Minibinder variants against anthranilate 1,2-dioxygenase ferredoxin

The target was the ferredoxin subunit of a bacterial anthranilate 1,2-dioxygenase.

Target sequence: MNWTRIASTDQVDDDSAIAVTIGQAQLALYKCDGEYFLSDGVCTHGHAMLAEGYVEDGCVECPLHQARFNLRTGEPECAPATAPIRVYPVRVEDGAVFAQLEG

Starting binder, the first reference: GEEERERFKAKLRLQYRALQAAFQDAHARGMPFSDYVRENAARIEARGVSDVDRLLAVAEEQERRYGGSSDPEEARFHLYRGLLKLLVAMARE

Here is the predicted structure of the unmutated complex.
């Protein structure tokens, strides 16, 4: 299992998200209540960027259709049937965020 | 400090939920969002949006910039993005 450094912990403010590119992977990194989460960066509704969405209570809302996704599981919470977003395991060590990008 | 951050979050949440409801209702009615805001300004304000005139101004600008797009999803994205940025700014005031 490989842990890849994706960002410094200070690159994202609380209750916010940033876009992160690692190689060809377009990702969104979130900070919510002091905890970090990572997902694919593009919403399942096409080209909407999840890093531009609204972050609240461990969830992100897609800016295009306001679909709400749980950042821990990737599962949709309140919309009619929608596909989950892919989320990645993260851990924080020495001021950096690491993720497992390969399944 | 912590109290200031909690006040910001509470103000943003309140205004975002009011915006989300208005945005969804306008879409369901097939109305341009700016027209919806004009017709429902008092209701939107009552739900907690602190400056509906600024909200309207942003909506009009985004619709002017992107309303001619051949991709209606692109226009909705830019409208939402502009409105959310305004709410963040207003919550900091």
């Amino acid at each position: 299992m490989n842990w890849t450094r994706i960002a410094s912990t200070d690159q994202v403010d609380d209750d916010s998200a940033i876009a992160v590119t690692i190689g060809q992977a377009q990702l969104a990194l979130y900070k919510c209540d002091g905890e970090y989460f990572l997902s694919d960066g593009v919403c399942t509704h096409g080209h909407a960027m999840l890093a531009e969405g609204y972050v609240e209570d461990g969830c992100v809302e897609c800016p295009l259709h306001q679909a709400r996704f749980n950042l821990r599981t990737g599962e949709p919470e309140c919309a009619p049937a929608t596909a989950p977003i892919r989320v990645y395991p993260v851990r924080v060590e020495d001021g950096a965020v690491f993720a497992q990008l390969e399944g | 400090g912590e109290e200031e951050r909690e006040r910001f979050k509470a103000k943003l949440r309140l205004q975002y939920r009011a915006l989300q409801a208005a945005f969804q209702d306008a879409h369901a009615r097939g109305m341009p969002f700016s027209d919806y805001v004009r017709e429902n300004a008092a209701r939107i304000e009552a739900r907690g949006v602190s400056d509906v005139d600024r909200l309207l101004a942003v909506a009009e600008e985004q619709e002017r910039r992107y309303g001619g797009s051949s991709d209606p999803e692109e226009a909705r994205f830019h409208l939402y993005r502009g409105l959310l940025k305004l709410l963040v700014a207003m919550a900091r005031e």

Every structure and every effect on binding below came from computational prediction of the interface, and none was measured.

1. For binding to the target, Arg13Tyr + Glu73Met was predicted to be strongly detrimental. In the reference, binder Arg13 on helix 1 formed salt bridges with target Glu56 and Asp57, while binder Glu73 on helix 4 lay against target Leu64 and hydrogen-bonded to His65. The variant could not be placed reliably on the target, so its new contacts were unknown. Removing a positive charge beside acidic residues was a plausible cause, but the mutations were not separated.

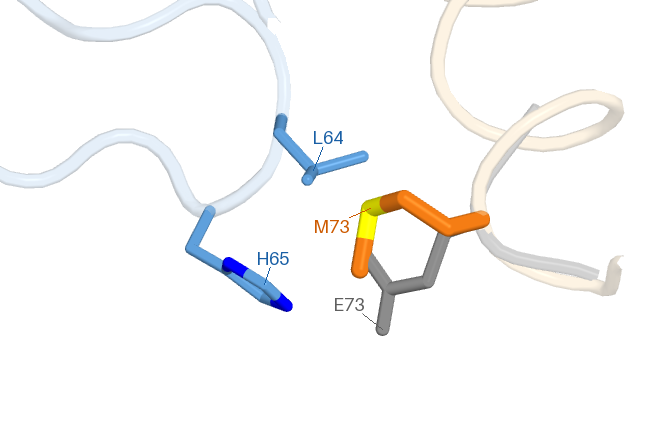
Glu73Met overlaid on the reference pose, with the old side chain in gray, the new one in orange, and target Leu64 and His65 in blue. The close-ups each come from a single predicted structure, whose polar contacts are dashed; only those that persist from model to model count as bonds in the text.

2. Gln24Asp had a large loss as its predicted consequence for complex formation. Binder Gln24, on helix 1, only grazed target Gln66, and the variant gave no dependable bound structure. So light a contact did not explain the size of the loss, although an added carboxylate may have been unwelcome near this acidic target surface.

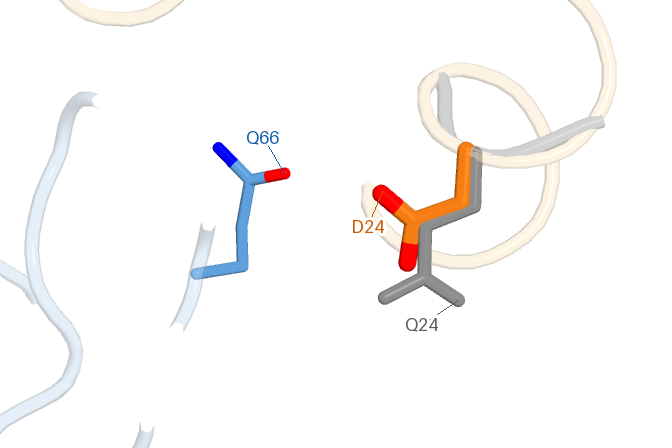
Gln24Asp overlaid on the reference pose, with target Gln66.

3. Arg17Leu + Tyr80Met, modelled against the target, was a large regression from the reference. Binder Arg17 on helix 1 had paired with target Glu56 and Glu61, and binder Tyr80 on helix 4 had rested on target Pro63 and Gln66. The position of the variant was uncertain. Leucine cannot form salt bridges and methionine lacks a flat ring, so either mutation could have contributed.

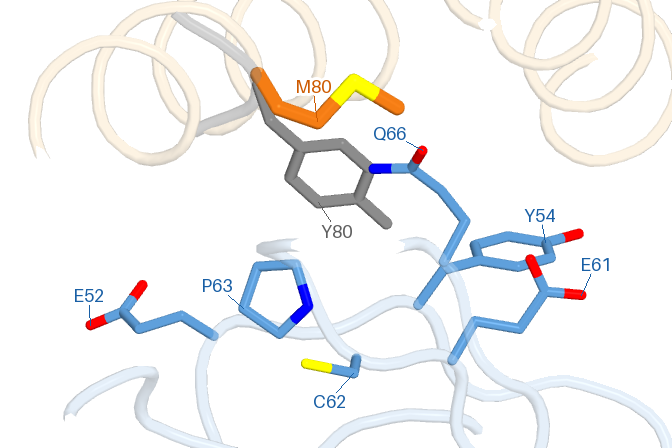
Tyr80Met overlaid on the reference pose, with target residues including Tyr54, Glu61, Pro63 and Gln66.

4. The Arg13Asp + Leu84Phe change seemed to hurt predicted binding. It put a negative charge where binder Arg13 had met target Glu56 and Asp57, and a bulkier group where binder Leu84, on helix 4, had touched target Tyr54. Repulsion and crowding were both reasonable guesses, but there was no trustworthy model of the complex to check them against. The starting design remained the reference.

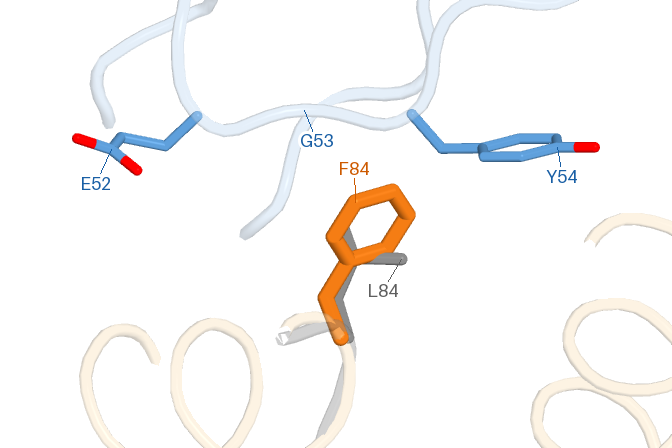
Leu84Phe overlaid on the reference pose, with target Glu52, Gly53 and Tyr54.

5. For binding to the target, Phe77Tyr + Arg81Val was computed to be beneficial. On binder helix 4, Phe77 had contacted target Glu52 and Pro63. The tyrosine lay against target Ala48, Pro63 and Leu64 and hydrogen-bonded to Glu52 and the Met49 backbone. Binder Val81 gave up the arginine's salt bridge to target Glu52 but still touched that residue and also reached Pro63. The new hydroxyl, the compact nonpolar valine or both may have helped. The pair was carried forward as the new reference.

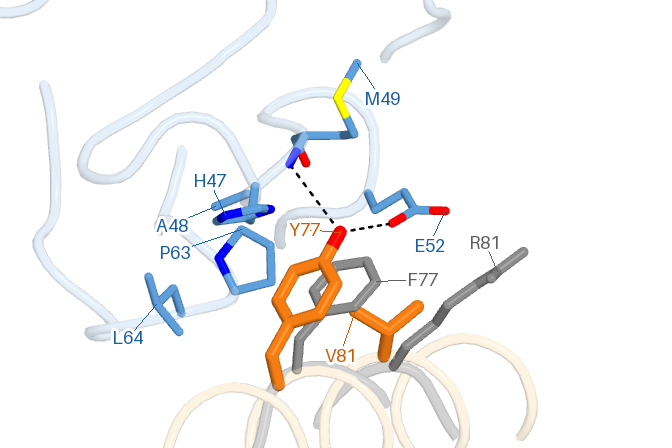
Phe77Tyr + Arg81Val, with target His47, Ala48, Met49, Glu52, Pro63 and Leu64.

6. Glu73Asp brought a predicted gain in complex formation. In the current reference, binder Glu73 only brushed target Leu64, whereas Asp73 settled against it. Aspartate keeps the charge with one less methylene, which suggested that the shorter side chain simply fitted this spot better. The mutation joined the reference.

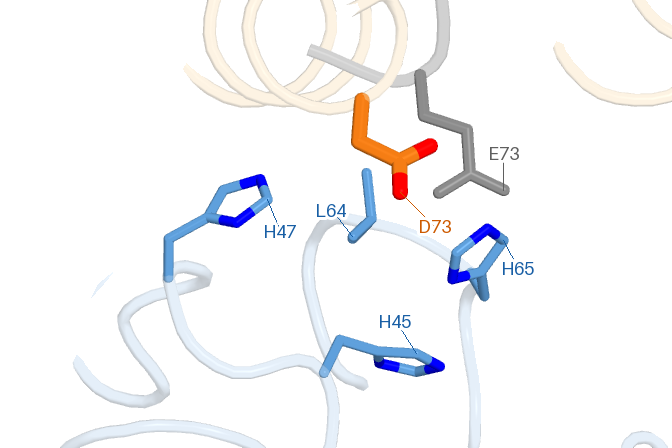
Glu73Asp, with target His45, His47, Leu64 and His65.

7. Tyr80Phe, modelled against the target, was an improvement on the reference. The binder ring stayed on target Pro63 and Gln66 without its hydroxyl, and binder Gln20 on helix 1 gained contact with target Gln66. The ring apparently supplied the useful packing, and removing the hydroxyl may have let neighbouring side chains sit closer. Phe80 was kept.

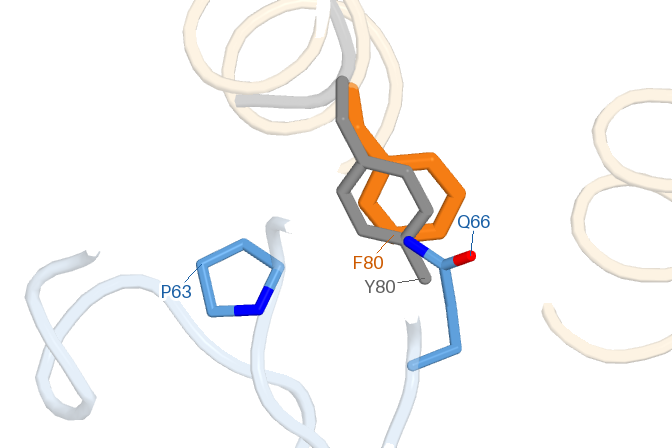
Tyr80Phe, with target Pro63 and Gln66.

8. The Lys85Arg change seemed to do nothing for predicted binding. At this position on binder helix 4, lysine and arginine each formed a salt bridge with target Glu52. Either long, positive side chain appeared adequate, and the reference kept Lys85.

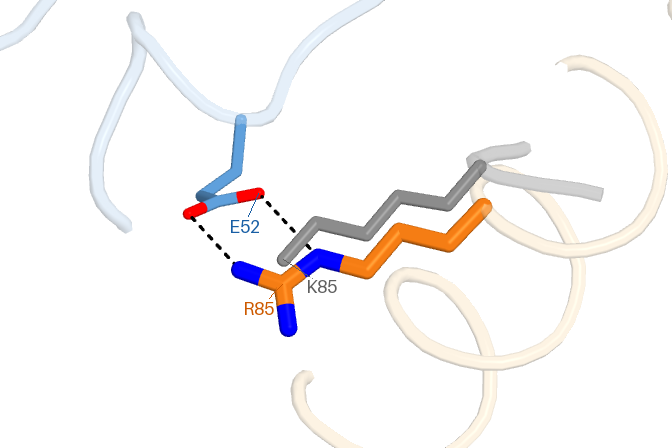
Lys85Arg, with target Glu52.

9. For binding to the target, Phe80Ala was predicted to be detrimental. Binder Phe80 had covered target Pro63 and Gln66, while alanine scarcely reached Pro63. Binder Gln20 also traded its hydrogen bond with target Glu61 for one with Gln66. A methyl group probably offered too little surface to replace the ring, and the mutation was dropped.

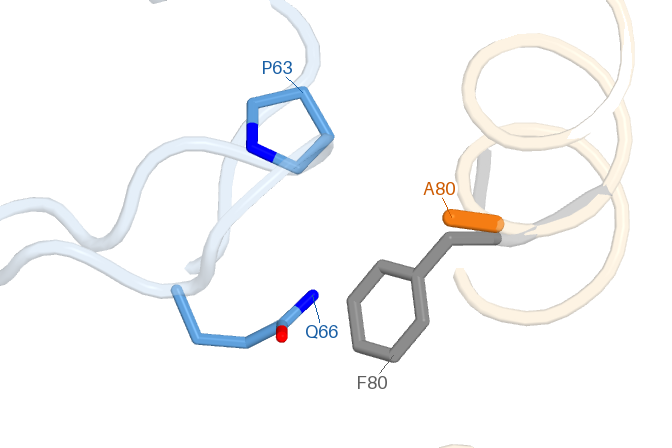
Phe80Ala, with target Pro63 and Gln66.

10. Leu84Ile led to a computed loss in complex formation. Binder Leu84 sat against target Gly53 and Tyr54, but isoleucine made only glancing contact with Glu52 and Pro63. The side chains are equal in size and similarly nonpolar, so shape was the likely cause, with isoleucine branching nearer the backbone. Leu84 stayed.

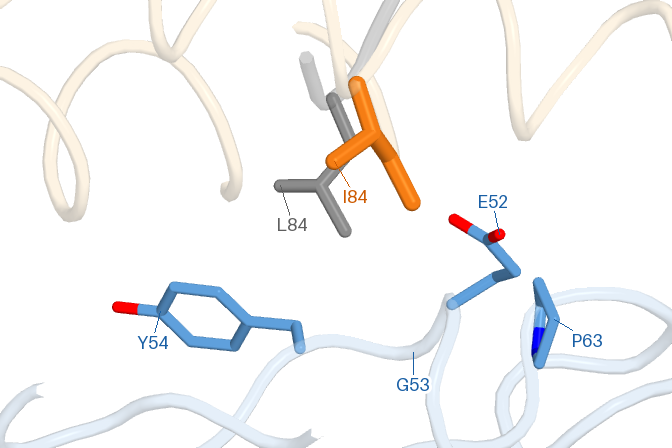
Leu84Ile, with target Glu52, Gly53, Tyr54 and Pro63.

11. Lys9His, modelled against the target, showed essentially no change from the reference. Binder Lys9 on helix 1 lay against target Asp15 and formed a salt bridge with it. Histidine kept the contact without the salt bridge, suggesting that this charge pair contributed little. The mutation was not carried forward.

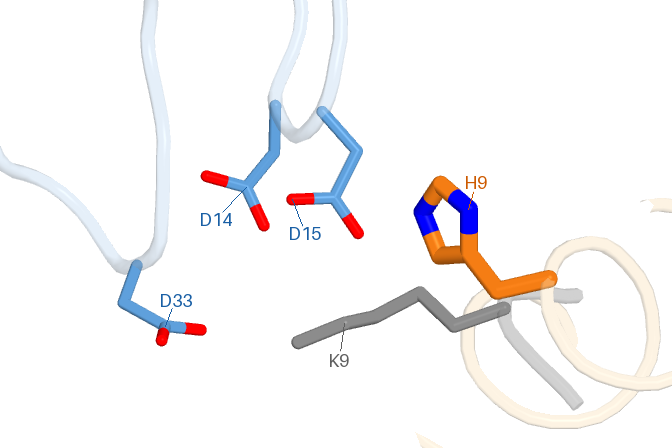
Lys9His, with target Asp14, Asp15 and Asp33.

12. The Tyr77Ile change seemed to leave predicted binding where it was. In this reference, binder Tyr77 rested on target Ala48, Met49 and Pro63, without the hydrogen bonds seen in variant 5. Isoleucine instead met target His47, Ala48 and Leu64. One set of packing contacts apparently stood in for the other, with no strict need for a ring or hydroxyl. The reference kept Tyr77.

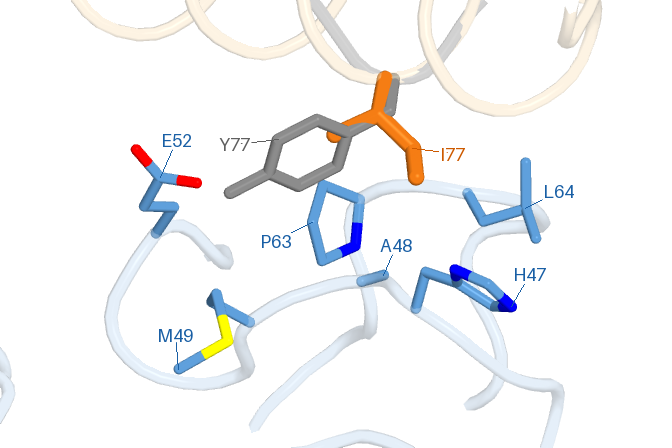
Tyr77Ile, with target His47, Ala48, Met49, Glu52, Pro63 and Leu64.

13. For binding to the target, Arg13Phe + Phe80Leu was predicted to be strongly detrimental. Binder Phe13 touched target Glu56 but lost the arginine's salt bridges to Glu56 and Asp57, and binder Leu80 only skimmed target Pro63, Leu64 and Gln66. Elsewhere on the binder, Lys9 lost its salt bridge to target Asp15, Tyr16 its packing against target Glu61, and Arg76 its hydrogen bond to the target Leu64 backbone. A new salt bridge from binder Arg5 to target Asp33 and a hydrogen bond from binder Tyr77 to the target Met49 backbone evidently did not compensate. Changing both helices appeared to unsettle the wider interface, and neither mutation was kept.

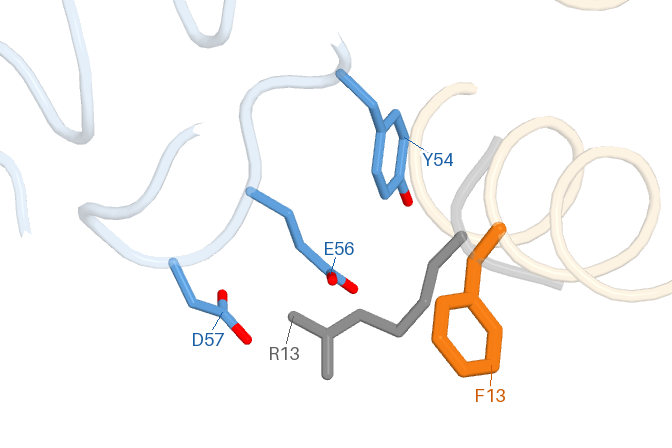
Arg13Phe, with target Tyr54, Glu56 and Asp57.

14. Phe80Leu alone produced a predicted loss in complex formation. The leucine still contacted target Pro63 and Gln66, but binder Lys9 again lost its salt bridge to target Asp15, and binder Tyr16 its packing against target Glu61. A flat ring may have seated the binder better than a branched chain did. The loss was smaller than in variant 13, implying that Arg13Phe had added harm there. Phe80 remained in the reference.

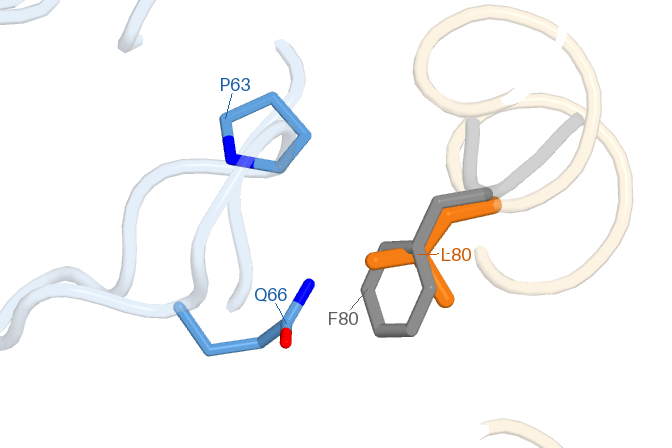
Phe80Leu, with target Pro63 and Gln66.

15. Arg17Thr, modelled against the target, was a regression from the reference. Binder Arg17 had bridged target Glu56 and Glu61 despite lying near the positive target Arg68. The short, neutral threonine made no lasting contact with the target, although binder Arg5 gained a salt bridge to target Asp15. Pairing with the glutamates seemed to be worth more than relief from the nearby like charge, and Arg17 was retained.

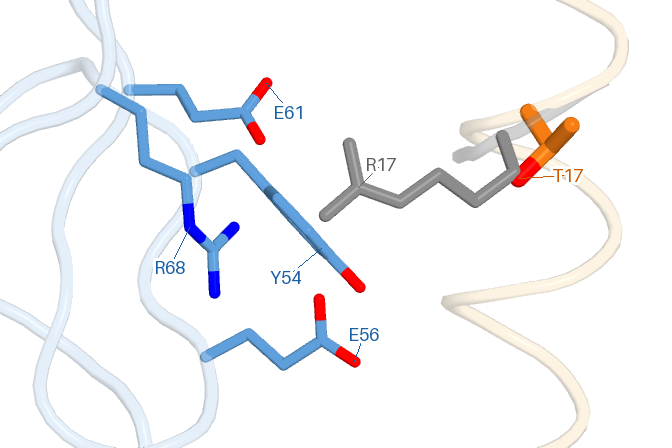
Arg17Thr, with target Tyr54, Glu56, Glu61 and Arg68.

16. Gln20Asn made no appreciable difference to predicted complex formation. Binder Gln20 hydrogen-bonded to target Glu61 and leaned on Gln66, and the shorter asparagine kept only the Gln66 contact. The hydrogen bond therefore looked dispensable, which also pointed to the missing ring as the main problem in variant 9. The reference was unchanged.

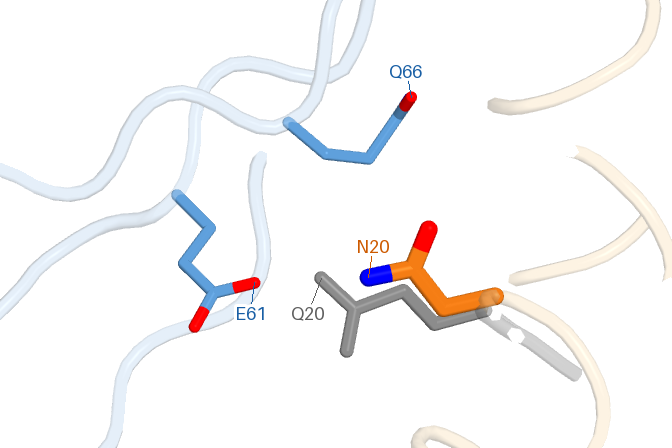
Gln20Asn, with target Glu61 and Gln66.

17. The Arg5Gly change seemed to have no effect on computed binding. Binder Arg5, near the start of helix 1, had only marginal contact with target Asp14 in the reference, and glycine had no consistent contact at all. There was probably little to lose at this edge of the interface. The mutation was not adopted.

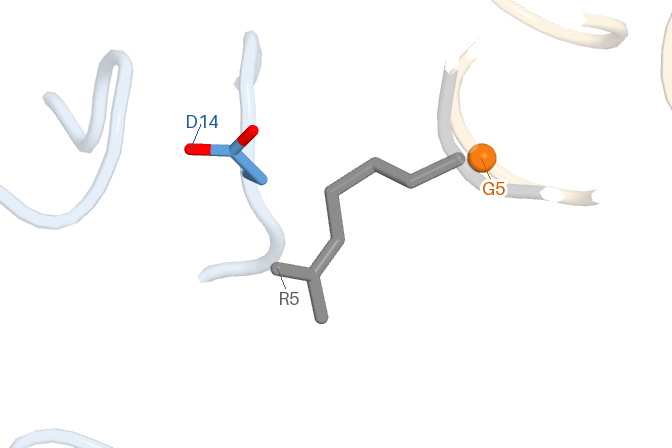
Arg5Gly, with target Asp14.

The best design overall was variant 7, carrying Glu73Asp + Phe77Tyr + Tyr80Phe + Arg81Val, all on helix 4. Its predicted binding ranked far above that of the starting design, and its interface was modelled with confidence.

Final binder sequence: GEEERERFKAKLRLQYRALQAAFQDAHARGMPFSDYVRENAARIEARGVSDVDRLLAVAEEQERRYGGSSDPDEARYHLFVGLLKLLVAMARE

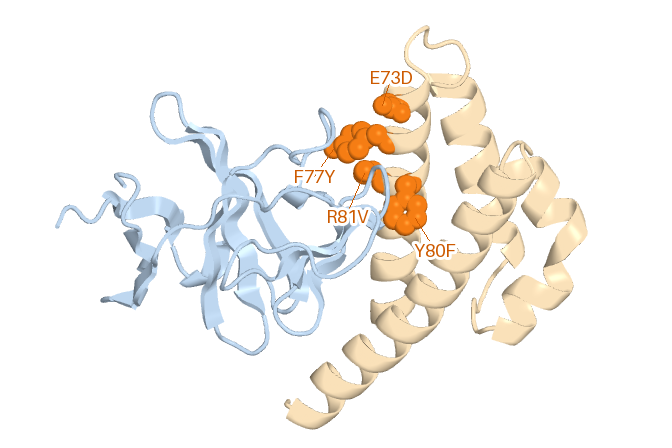
The whole final complex, with the target in pale blue, the binder in pale orange and the side chains that differ from the start as orange spheres.

On binder helix 1, the predictions favored long, positive side chains at positions 13 and 17, facing the acidic patch of target Glu56, Asp57 and Glu61. Every variant that removed either arginine fared worse, though only Arg17 was replaced on its own. Binder Leu12 and Tyr16 lay against target Tyr54 but were never varied.

On binder helix 4, the predictions favored closely fitted side chains: phenylalanine at 80 against target Pro63 and Gln66, leucine at 84 against target Gly53 and Tyr54, and a short aspartate at 73 beside target Leu64. Binder Tyr77 and Val81 were favored as a pair around target Pro63, with isoleucine serving about as well at 77. Binder positions 5, 9, 20 and 85 each tolerated the one substitution tried. The changes to avoid, by these predictions, were removing the positive charge at 13 or 17, placing aspartate at 24, giving up the ring at 80 and exchanging leucine for isoleucine at 84.